The target is a DUF5615 domain-containing protein from Cystobacterineae.

Target sequence: MKLLVDENLSPRLAVRLHARGLEAAHIVHLGKAGLTDPELWRLAFGRSEVVVTTNVGDFIVLARDCELHAGIIAFRVAGLSAEEQWMHLEPVVDHVLQRQLDLTNKLVEVWAVGEFSVSDLPAP

Starting nanobody, numbered sequentially along the chain: EVQLVESGGGLVQPGRSLTLSCAASGFAVRFNSMGWYRQAPGKQRELVAAIYDKGTFYADSVKGRFTISRDNAKNSIYLQMNSLRPEDTALYYCAAYVRSSPKFYWGQGTQVTVSS

Predicted structure:
């Protein structure tokens, strides 16, 4: 699983993901801060990366026109510190790795630590 | 019934070309988003190329070498694969999002092996 972390989330998430043996990039570290959501989507597609974002609404809309994607992990909780962001993301990563879950064309919504849902995107 | 049937896979030498085909039934390809995915042994499935209403998208690893296209008369999509590399060795799947269902559909896959 490869991950692209949106600029509204901490770059430390990419460091933590690397420590777990995953390929991850933060958009700022790619020198690409300020991309629009369609541009981020295109970039993630070209890199076969799961988008990690707080702005799920825009990506739900994009997925109606671009239904084939590598997956999205979206935080549905705001105001998290870098440490809290990792606390919310790590259970998702653990679940994906333990289950060998394929996030292709899936949306993961993170509501709380250990509380997340997996659904098709676009929705049935 | 929606079906996707891939063909055109095989064993080829590095540097050579291959064309994959995906014949669709139960929906019209021109009105639906379609794409090619691949999965190498022990790796996660990756999106290779897609064709949408608003254009085409390619993974960086295949840009300039692979071309996705659509033939509405044959109700099919194609993947032209040029300058093949051993890293392109994978099972290649056709996929569609059929808006009238609405549902994702997958083919059974066609194997591409690039080896000397």
């Amino acid at each position: 699983m490869k991950l692209l972390v949106d600029e509204n989330l901490s770059p430390r998430l990419a460091v933590r993901l690397h420590a777990r043996g995953l390929e991850a990039a933060h958009i700022v570290h790619l020198g690409k801060a300020g991309l629009t959501d369609p541009e981020l989507w295109r970039l993630a597609f070209g890199r076969s990366e799961v988008v990690v974002t707080t702005n799920v609404g825009d990506f739900i809309v994009l997925a109606r026109d671009c239904e084939l994607h590598a997956g999205i992990i979206a935080f549905r909780v705001a105001g998290l510190s870098a440490e809290e962001q990792w606390m919310h993301l790590e259970p998702v990563v653990d679940h994906v790795l333990q289950r060998q879950l394929d996030l292709t064309n899936k949306l993961v919504e993170v509501w709380a630590v250990g509380e997340f849902s997996v659904s098709d995107l676009p929705a049935p | 019934e929606v079906q996707l049937v891939e063909s055109g896979g095989g064993l080829v030498q590095p540097g050579r070309s291959l064309t994959l085909s995906c014949a669709a039934s139960g929906f019209a390809v021109r009105f639906n988003s379609m794409g090619w995915y691949r999965q190498a042994p022990g790796k996660q499935r990756e999106l290779v190329a897609a064709i949408y209403d608003k254009g085409t998208f390619y993974a960086d690893s295949v840009k300039g070498r692979f071309t996705i296209s659509r033939d509405n008369a044959k109700n099919s999509i194609y993947l032209q694969m040029n300058s093949l590399r051993p890293e392109d060795t994978a099972l290649y799947y056709c996929a569609a999002y059929v808006r009238s269902s609405p549902k994702f559909y997958w083919g059974q896959g066609t194997q591409v092996t690039v080896s000397s």

All structures and binding outcomes described here were predicted, not measured.

## P102 in CDR3

The first change was P102->S, at a binder proline that rested against the target's C-terminal P124. Predicted affinity stood far above that of the starting design, and this variant became the template. Serine kept the same contact, so the contacts do not explain the gain; a freer backbone or a small polar side chain may have suited the loop.

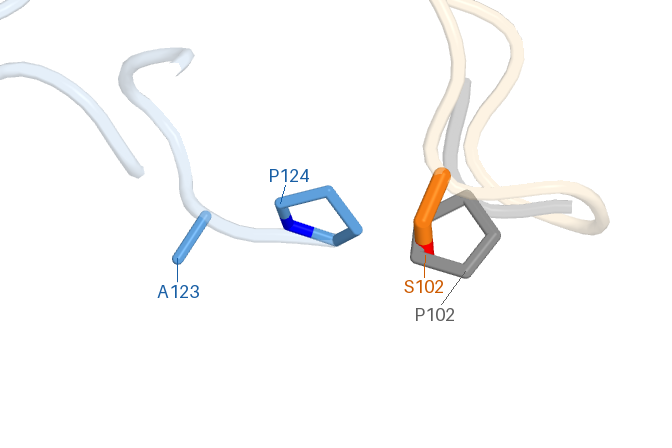
P102->S beside target A123 and P124, with the old side chain gray, the new one orange and target residues blue. These views use one predicted model apiece and draw its polar contacts as dashes; the text goes by what most predictions agree on, which may be fewer bonds.

## Y52 in CDR2

Y52->E replaced a tyrosine that lay against target C66 and L68 and hydrogen-bonded to the L68 backbone. With glutamate in place, predicted engagement was far worse than the template's. No reliable pose emerged, perhaps because the ring was gone and an acid now faced target E67.

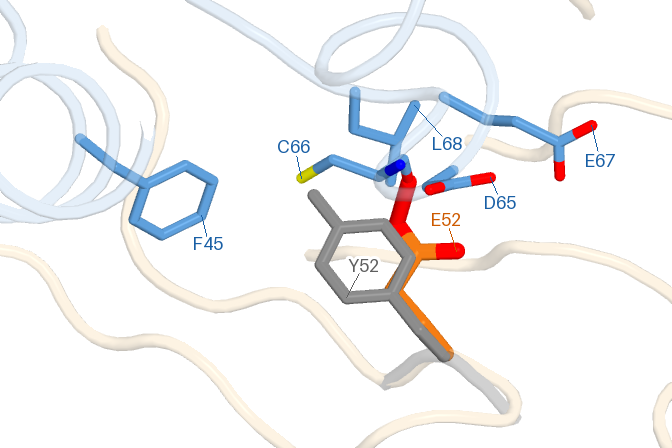
Y52->E near target C66, E67 and L68.

## A50 in CDR2

A50->L enlarged a side chain that touched target F45. The modelled interaction lost much of the template's strength. The binder could not be placed with confidence, and leucine may have been too bulky for the space beside that ring.

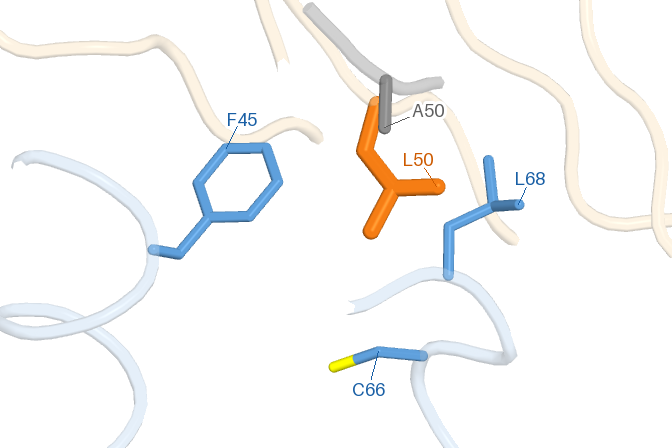
A50->L among target F45, C66 and L68.

## Y97 in CDR3

Y97->A removed a ring that contacted target E67 and P122. The model suggested that this severely hindered recognition. The binding mode became uncertain, plausibly because a methyl group could not span those two residues.

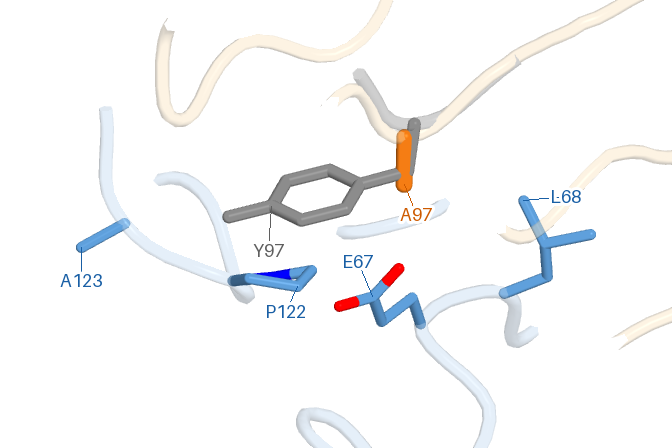
Y97->A near target E67, L68 and P122.

## A50 with Y97

A50->S/Y97->W changed the alanine against target F45 and the tyrosine against target E67 and P122. This interface was predicted to bind far worse, with no dependable pose. Either a buried hydroxyl or an oversized indole could have been responsible.

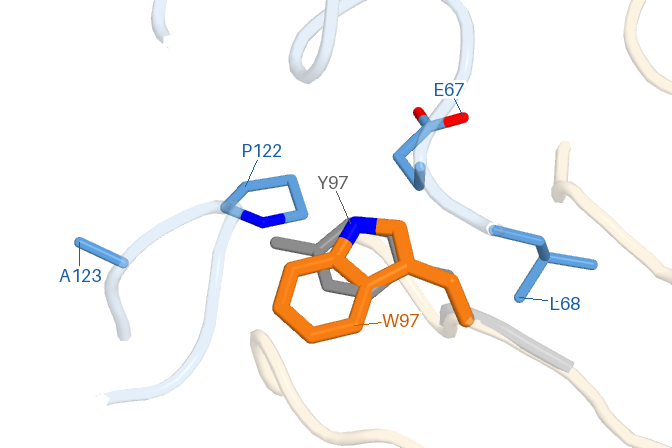
Y97->W overlaid on the earlier pose, near target E67 and P122.

## Y52 with F104

Y52->K/F104->N replaced the tyrosine at target C66 and L68 and a phenylalanine surrounded by target E67, L68, N105, D120, L121 and P122. Introducing the pair sharply lowered predicted affinity. No convincing complex formed in the model; lost aromatic packing was a likely cause, though the two effects could not be separated.

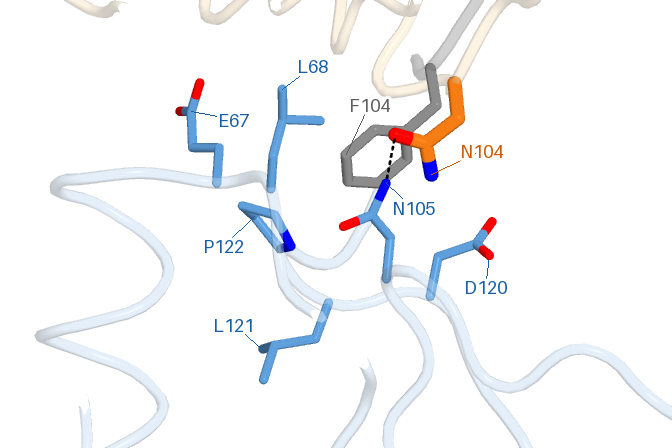
F104->N among target E67, L68, N105, D120, L121 and P122.

## R99 in CDR3

R99->L replaced an arginine that formed a salt bridge with target E67. Computed affinity stood far below the template's. The pose was unresolved, presumably because leucine offered the carboxylate neither charge nor hydrogen bonds.

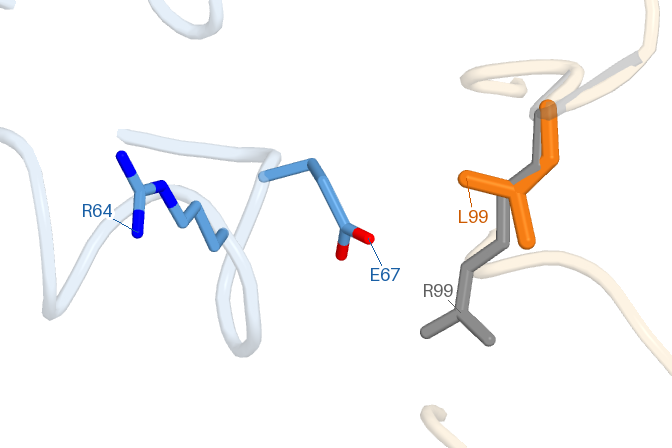
R99->L overlaid on the earlier pose, near target R64 and E67.

## S33 in CDR1

S33->N changed a serine that hydrogen-bonded to target E67. With asparagine in place, the target was engaged far worse in the model, and the binder's placement was doubtful. Asparagine can also donate hydrogen bonds, so its extra bulk or different geometry was probably the difficulty.

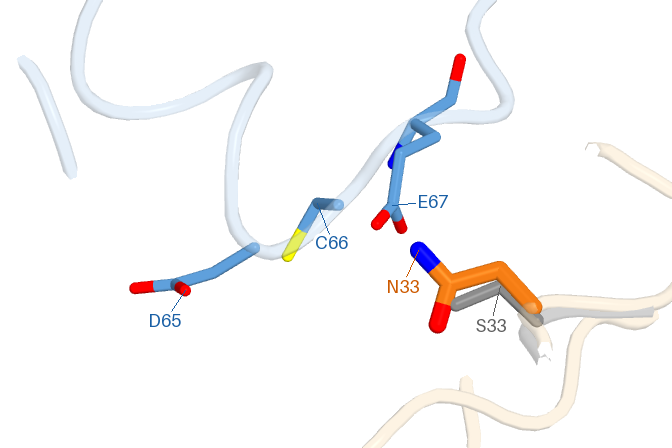
S33->N overlaid on the earlier pose, beside target D65, C66 and E67.

## F57 in CDR2

F57->E replaced a ring that, in the template, leaned on target R42 and F45. The predicted interaction gained strength, and this variant became the template, carrying S102 and E57. Glutamate retained both contacts. Elsewhere, binder L47 picked up target L68 and A70, while binder F104 lost target D120. An acid near R42 may have been electrostatically favorable, although no salt bridge was seen.

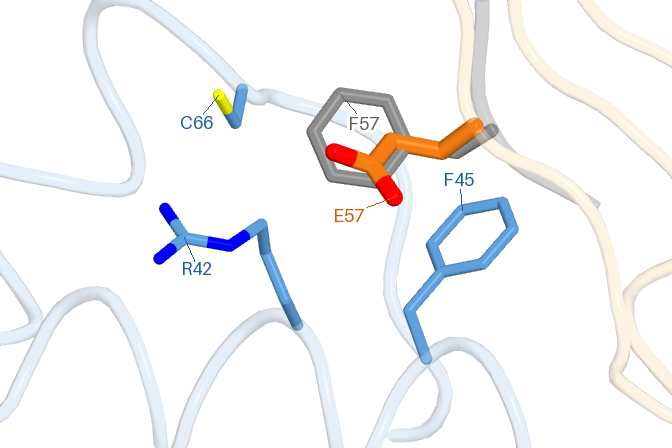
F57->E beside target R42, F45 and C66.

## S33 with R99

S33->F/R99->K altered both the hydrogen-bonding serine and the salt-bridging arginine at target E67. The model suggested that recognition was badly hindered, and it gave no trustworthy pose. Keeping a positive charge was not enough here: phenylalanine may have crowded the site, lysine may have fallen short, or both.

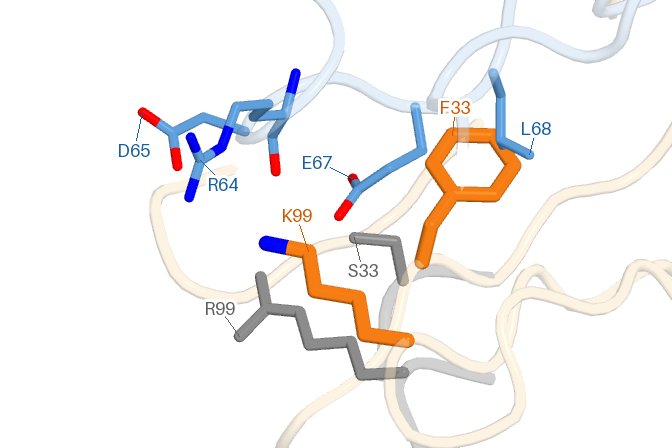
S33->F/R99->K overlaid on the earlier pose, near target R64, D65, E67 and L68.

## S102 in CDR3

S102->L changed the serine against target P124. For this variant, the interface was expected to bind far worse. The binder adopted a different pose, in which leucine only grazed target E23, L30 and R47. The original site apparently did not favor a larger hydrophobic residue beside the target's C-terminus.

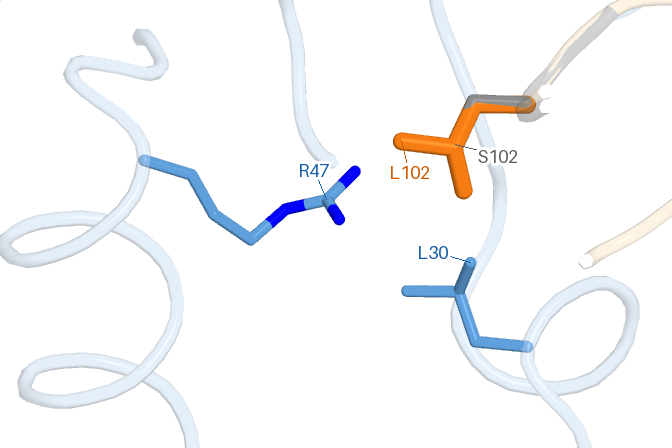
S102->L near target L30 and R47, with the old binder overlaid on the new pose.

## Y97 with F104

Y97->R/F104->Q replaced two rings that shared target E67 and P122, the phenylalanine also reaching L68, N105 and L121. Introducing them greatly lowered computed affinity and left the pose in doubt. Arginine could in principle have paired with E67, but flexible polar chains probably made poor substitutes for this packing.

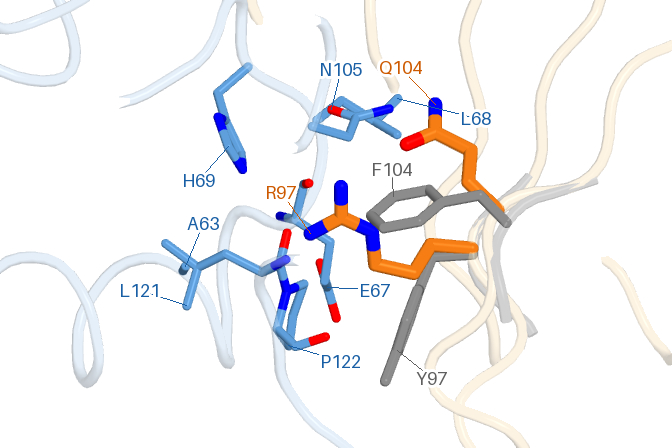
Y97->R/F104->Q overlaid on the earlier pose, near target E67, L68, N105 and P122.

## S33 with G35

S33->N/G35->I changed the serine bonded to target E67 and a glycine that just brushed target L68. Predicted affinity stood far below the template's, with no secure placement. S33->N had been damaging alone, so little could be learned about the isoleucine.

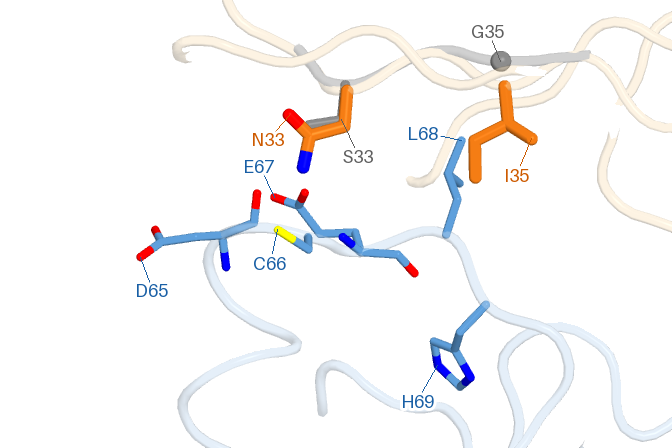
S33->N/G35->I overlaid on the earlier pose, near target E67, L68 and H69.

## Isoleucine at 33

S33->I exchanged the serine hydrogen-bonded to target E67 for a branched hydrocarbon. With it in place, modelled engagement was far worse than the template's. No clear pose was found. Together with the asparagine result, this suggested a need for something both small and able to hydrogen-bond.

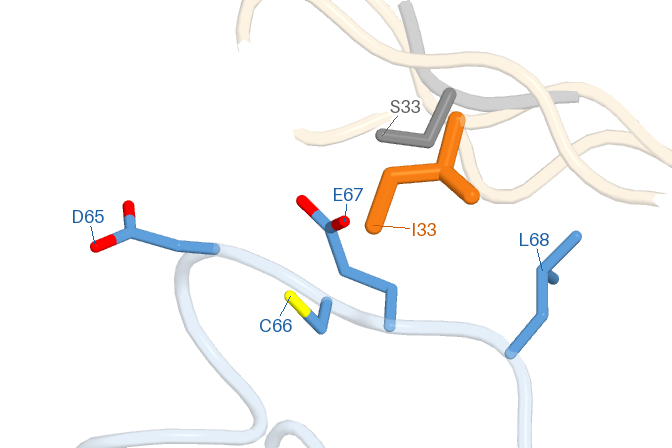
S33->I overlaid on the earlier pose, beside target C66, E67 and L68.

## Y52 with S102

Y52->D/S102->R changed the tyrosine at target C66 and the L68 backbone, along with the serine at target P124. The computed interaction lost a great deal of strength against the template. Aspartate sat close to the like charge of target E67, while arginine still touched P124. Binder S33 gained packing against E67, but binder L47, E57 and F104 lost target A70, R42 and E67, respectively. Repulsion would fit the earlier Y52->E result, though the arginine may also have contributed.

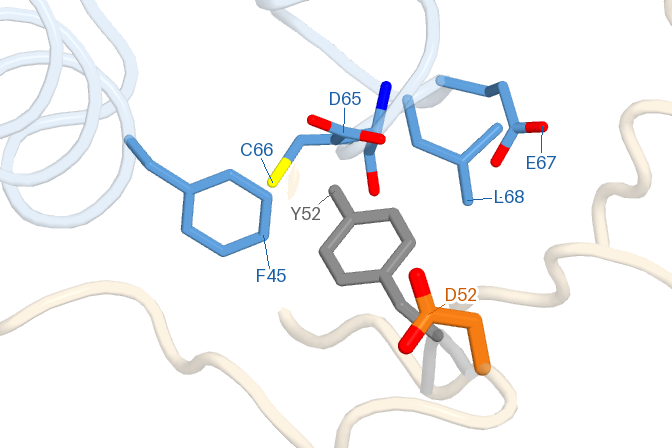
Y52->D near target C66, E67 and L68.

## Histidine at 99

R99->H replaced the arginine paired with target E67. The model suggested that this strongly hindered recognition, and it could not settle on a pose. Histidine is shorter and mostly uncharged at neutral pH, so it probably could not maintain the salt bridge.

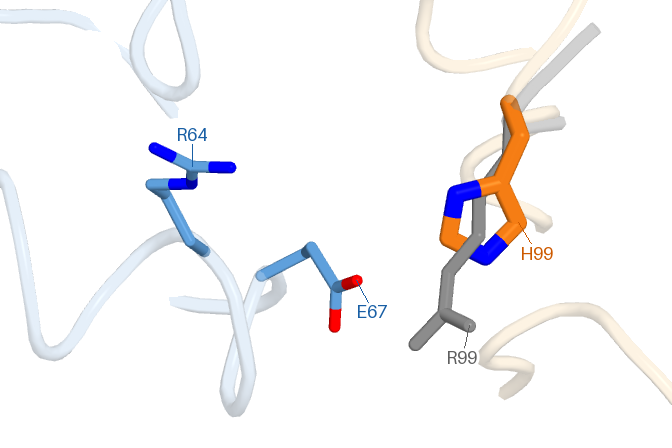
R99->H overlaid on the earlier pose, near target R64 and E67.

## Isoleucine at 102

S102->I again changed the serine touching target P124. Introducing isoleucine lowered expected affinity steeply. The complex was poorly defined, and as with leucine, hydrophobic bulk seemed unwelcome at this point in the loop.

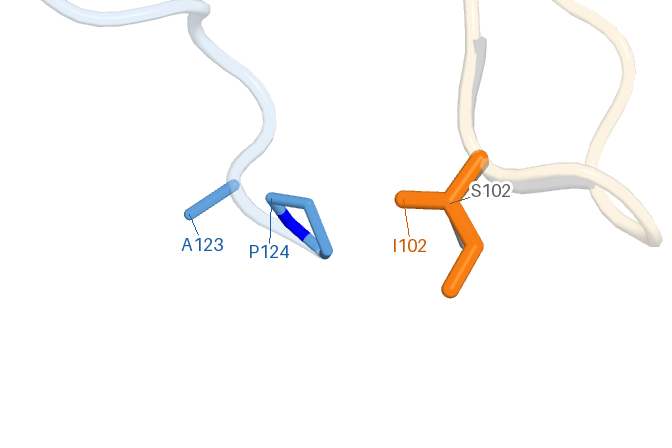
S102->I overlaid on the earlier pose, beside target A123 and P124.

## Y52 with E57

Y52->I/E57->F replaced the tyrosine at target C66 and L68 and returned the glutamate at target R42 and F45 to phenylalanine. Modelled affinity stood far below the template's, without a reliable pose. Earlier designs had docked with F57, which pointed toward the loss of Y52, although that change was not isolated.

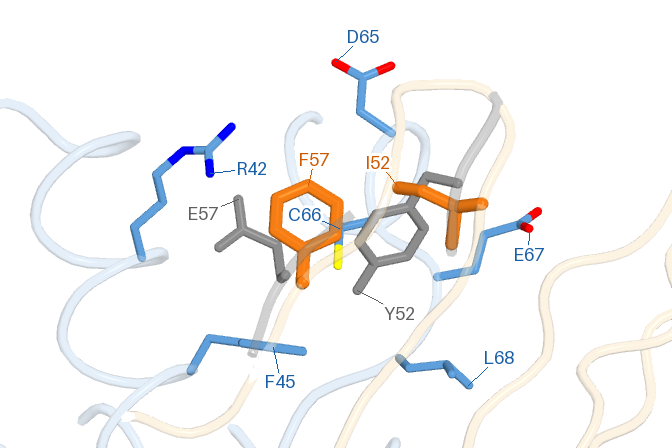
Y52->I/E57->F near target R42, F45, C66 and L68.

## Y58 with F104

Y58->F/F104->L changed a tyrosine that only skimmed target F45 and G46, and the phenylalanine against target E67, L68, N105, L121 and P122. With both in place, predicted engagement was better than the template's, and both were kept. F58 remained peripheral, and L104 packed only against target N105. Binder Y37 lost its hydrogen bond to N105, and binder A50 lost contact with target L68. These sparser contacts do not explain the gain, and neither change can be credited alone.

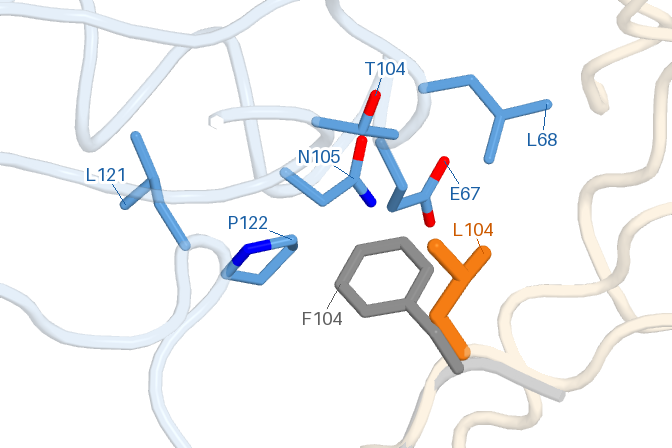
F104->L among target E67, L68, N105, L121 and P122.

## What the predictions favor

The best design carried F57->E/Y58->F/P102->S/F104->L and was predicted to bind far better than the starting nanobody.

Final sequence: EVQLVESGGGLVQPGRSLTLSCAASGFAVRFNSMGWYRQAPGKQRELVAAIYDKGTEFADSVKGRFTISRDNAKNSIYLQMNSLRPEDTALYYCAAYVRSSSKLYWGQGTQVTVSS

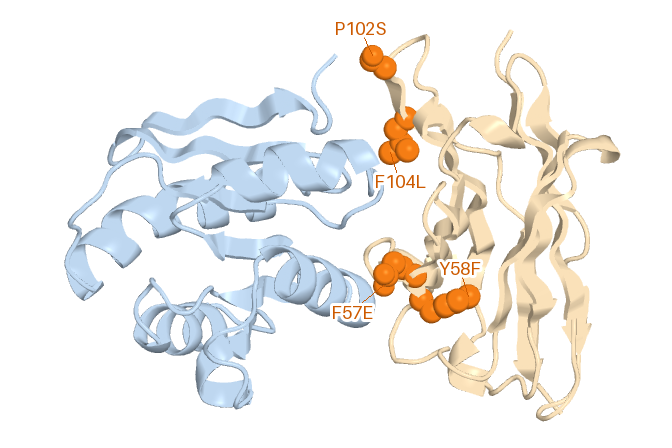
The final complex, with the target pale blue, the binder pale orange and side chains that differ from the start as orange spheres.

The predictions favor a binder organized around target E67, with a small hydrogen-bonding serine at 33, an arginine at 99 for the salt bridge, and a tyrosine at 97 reaching across to target P122. Beside these, they favor tyrosine at 52, against target C66 and the L68 backbone, and a small alanine at 50 against target F45. The framework also contributed, though these positions were never varied: binder L47 and D60 met the stretch from target F45 to S48, Y37 and W106 met target T104, and Q44 met target M1.

Elsewhere, the predictions prefer glutamate to phenylalanine at binder position 57, near target R42, and serine to proline at 102. Leucine served at 104 when paired with F58, whereas polar residues there appeared only in double variants that fared poorly, so a hydrophobic side chain is the safer choice. The predictions argue against extra bulk at 33, 50 or 102, an acid at 52, and giving up the tyrosine at 97 or the arginine at 99.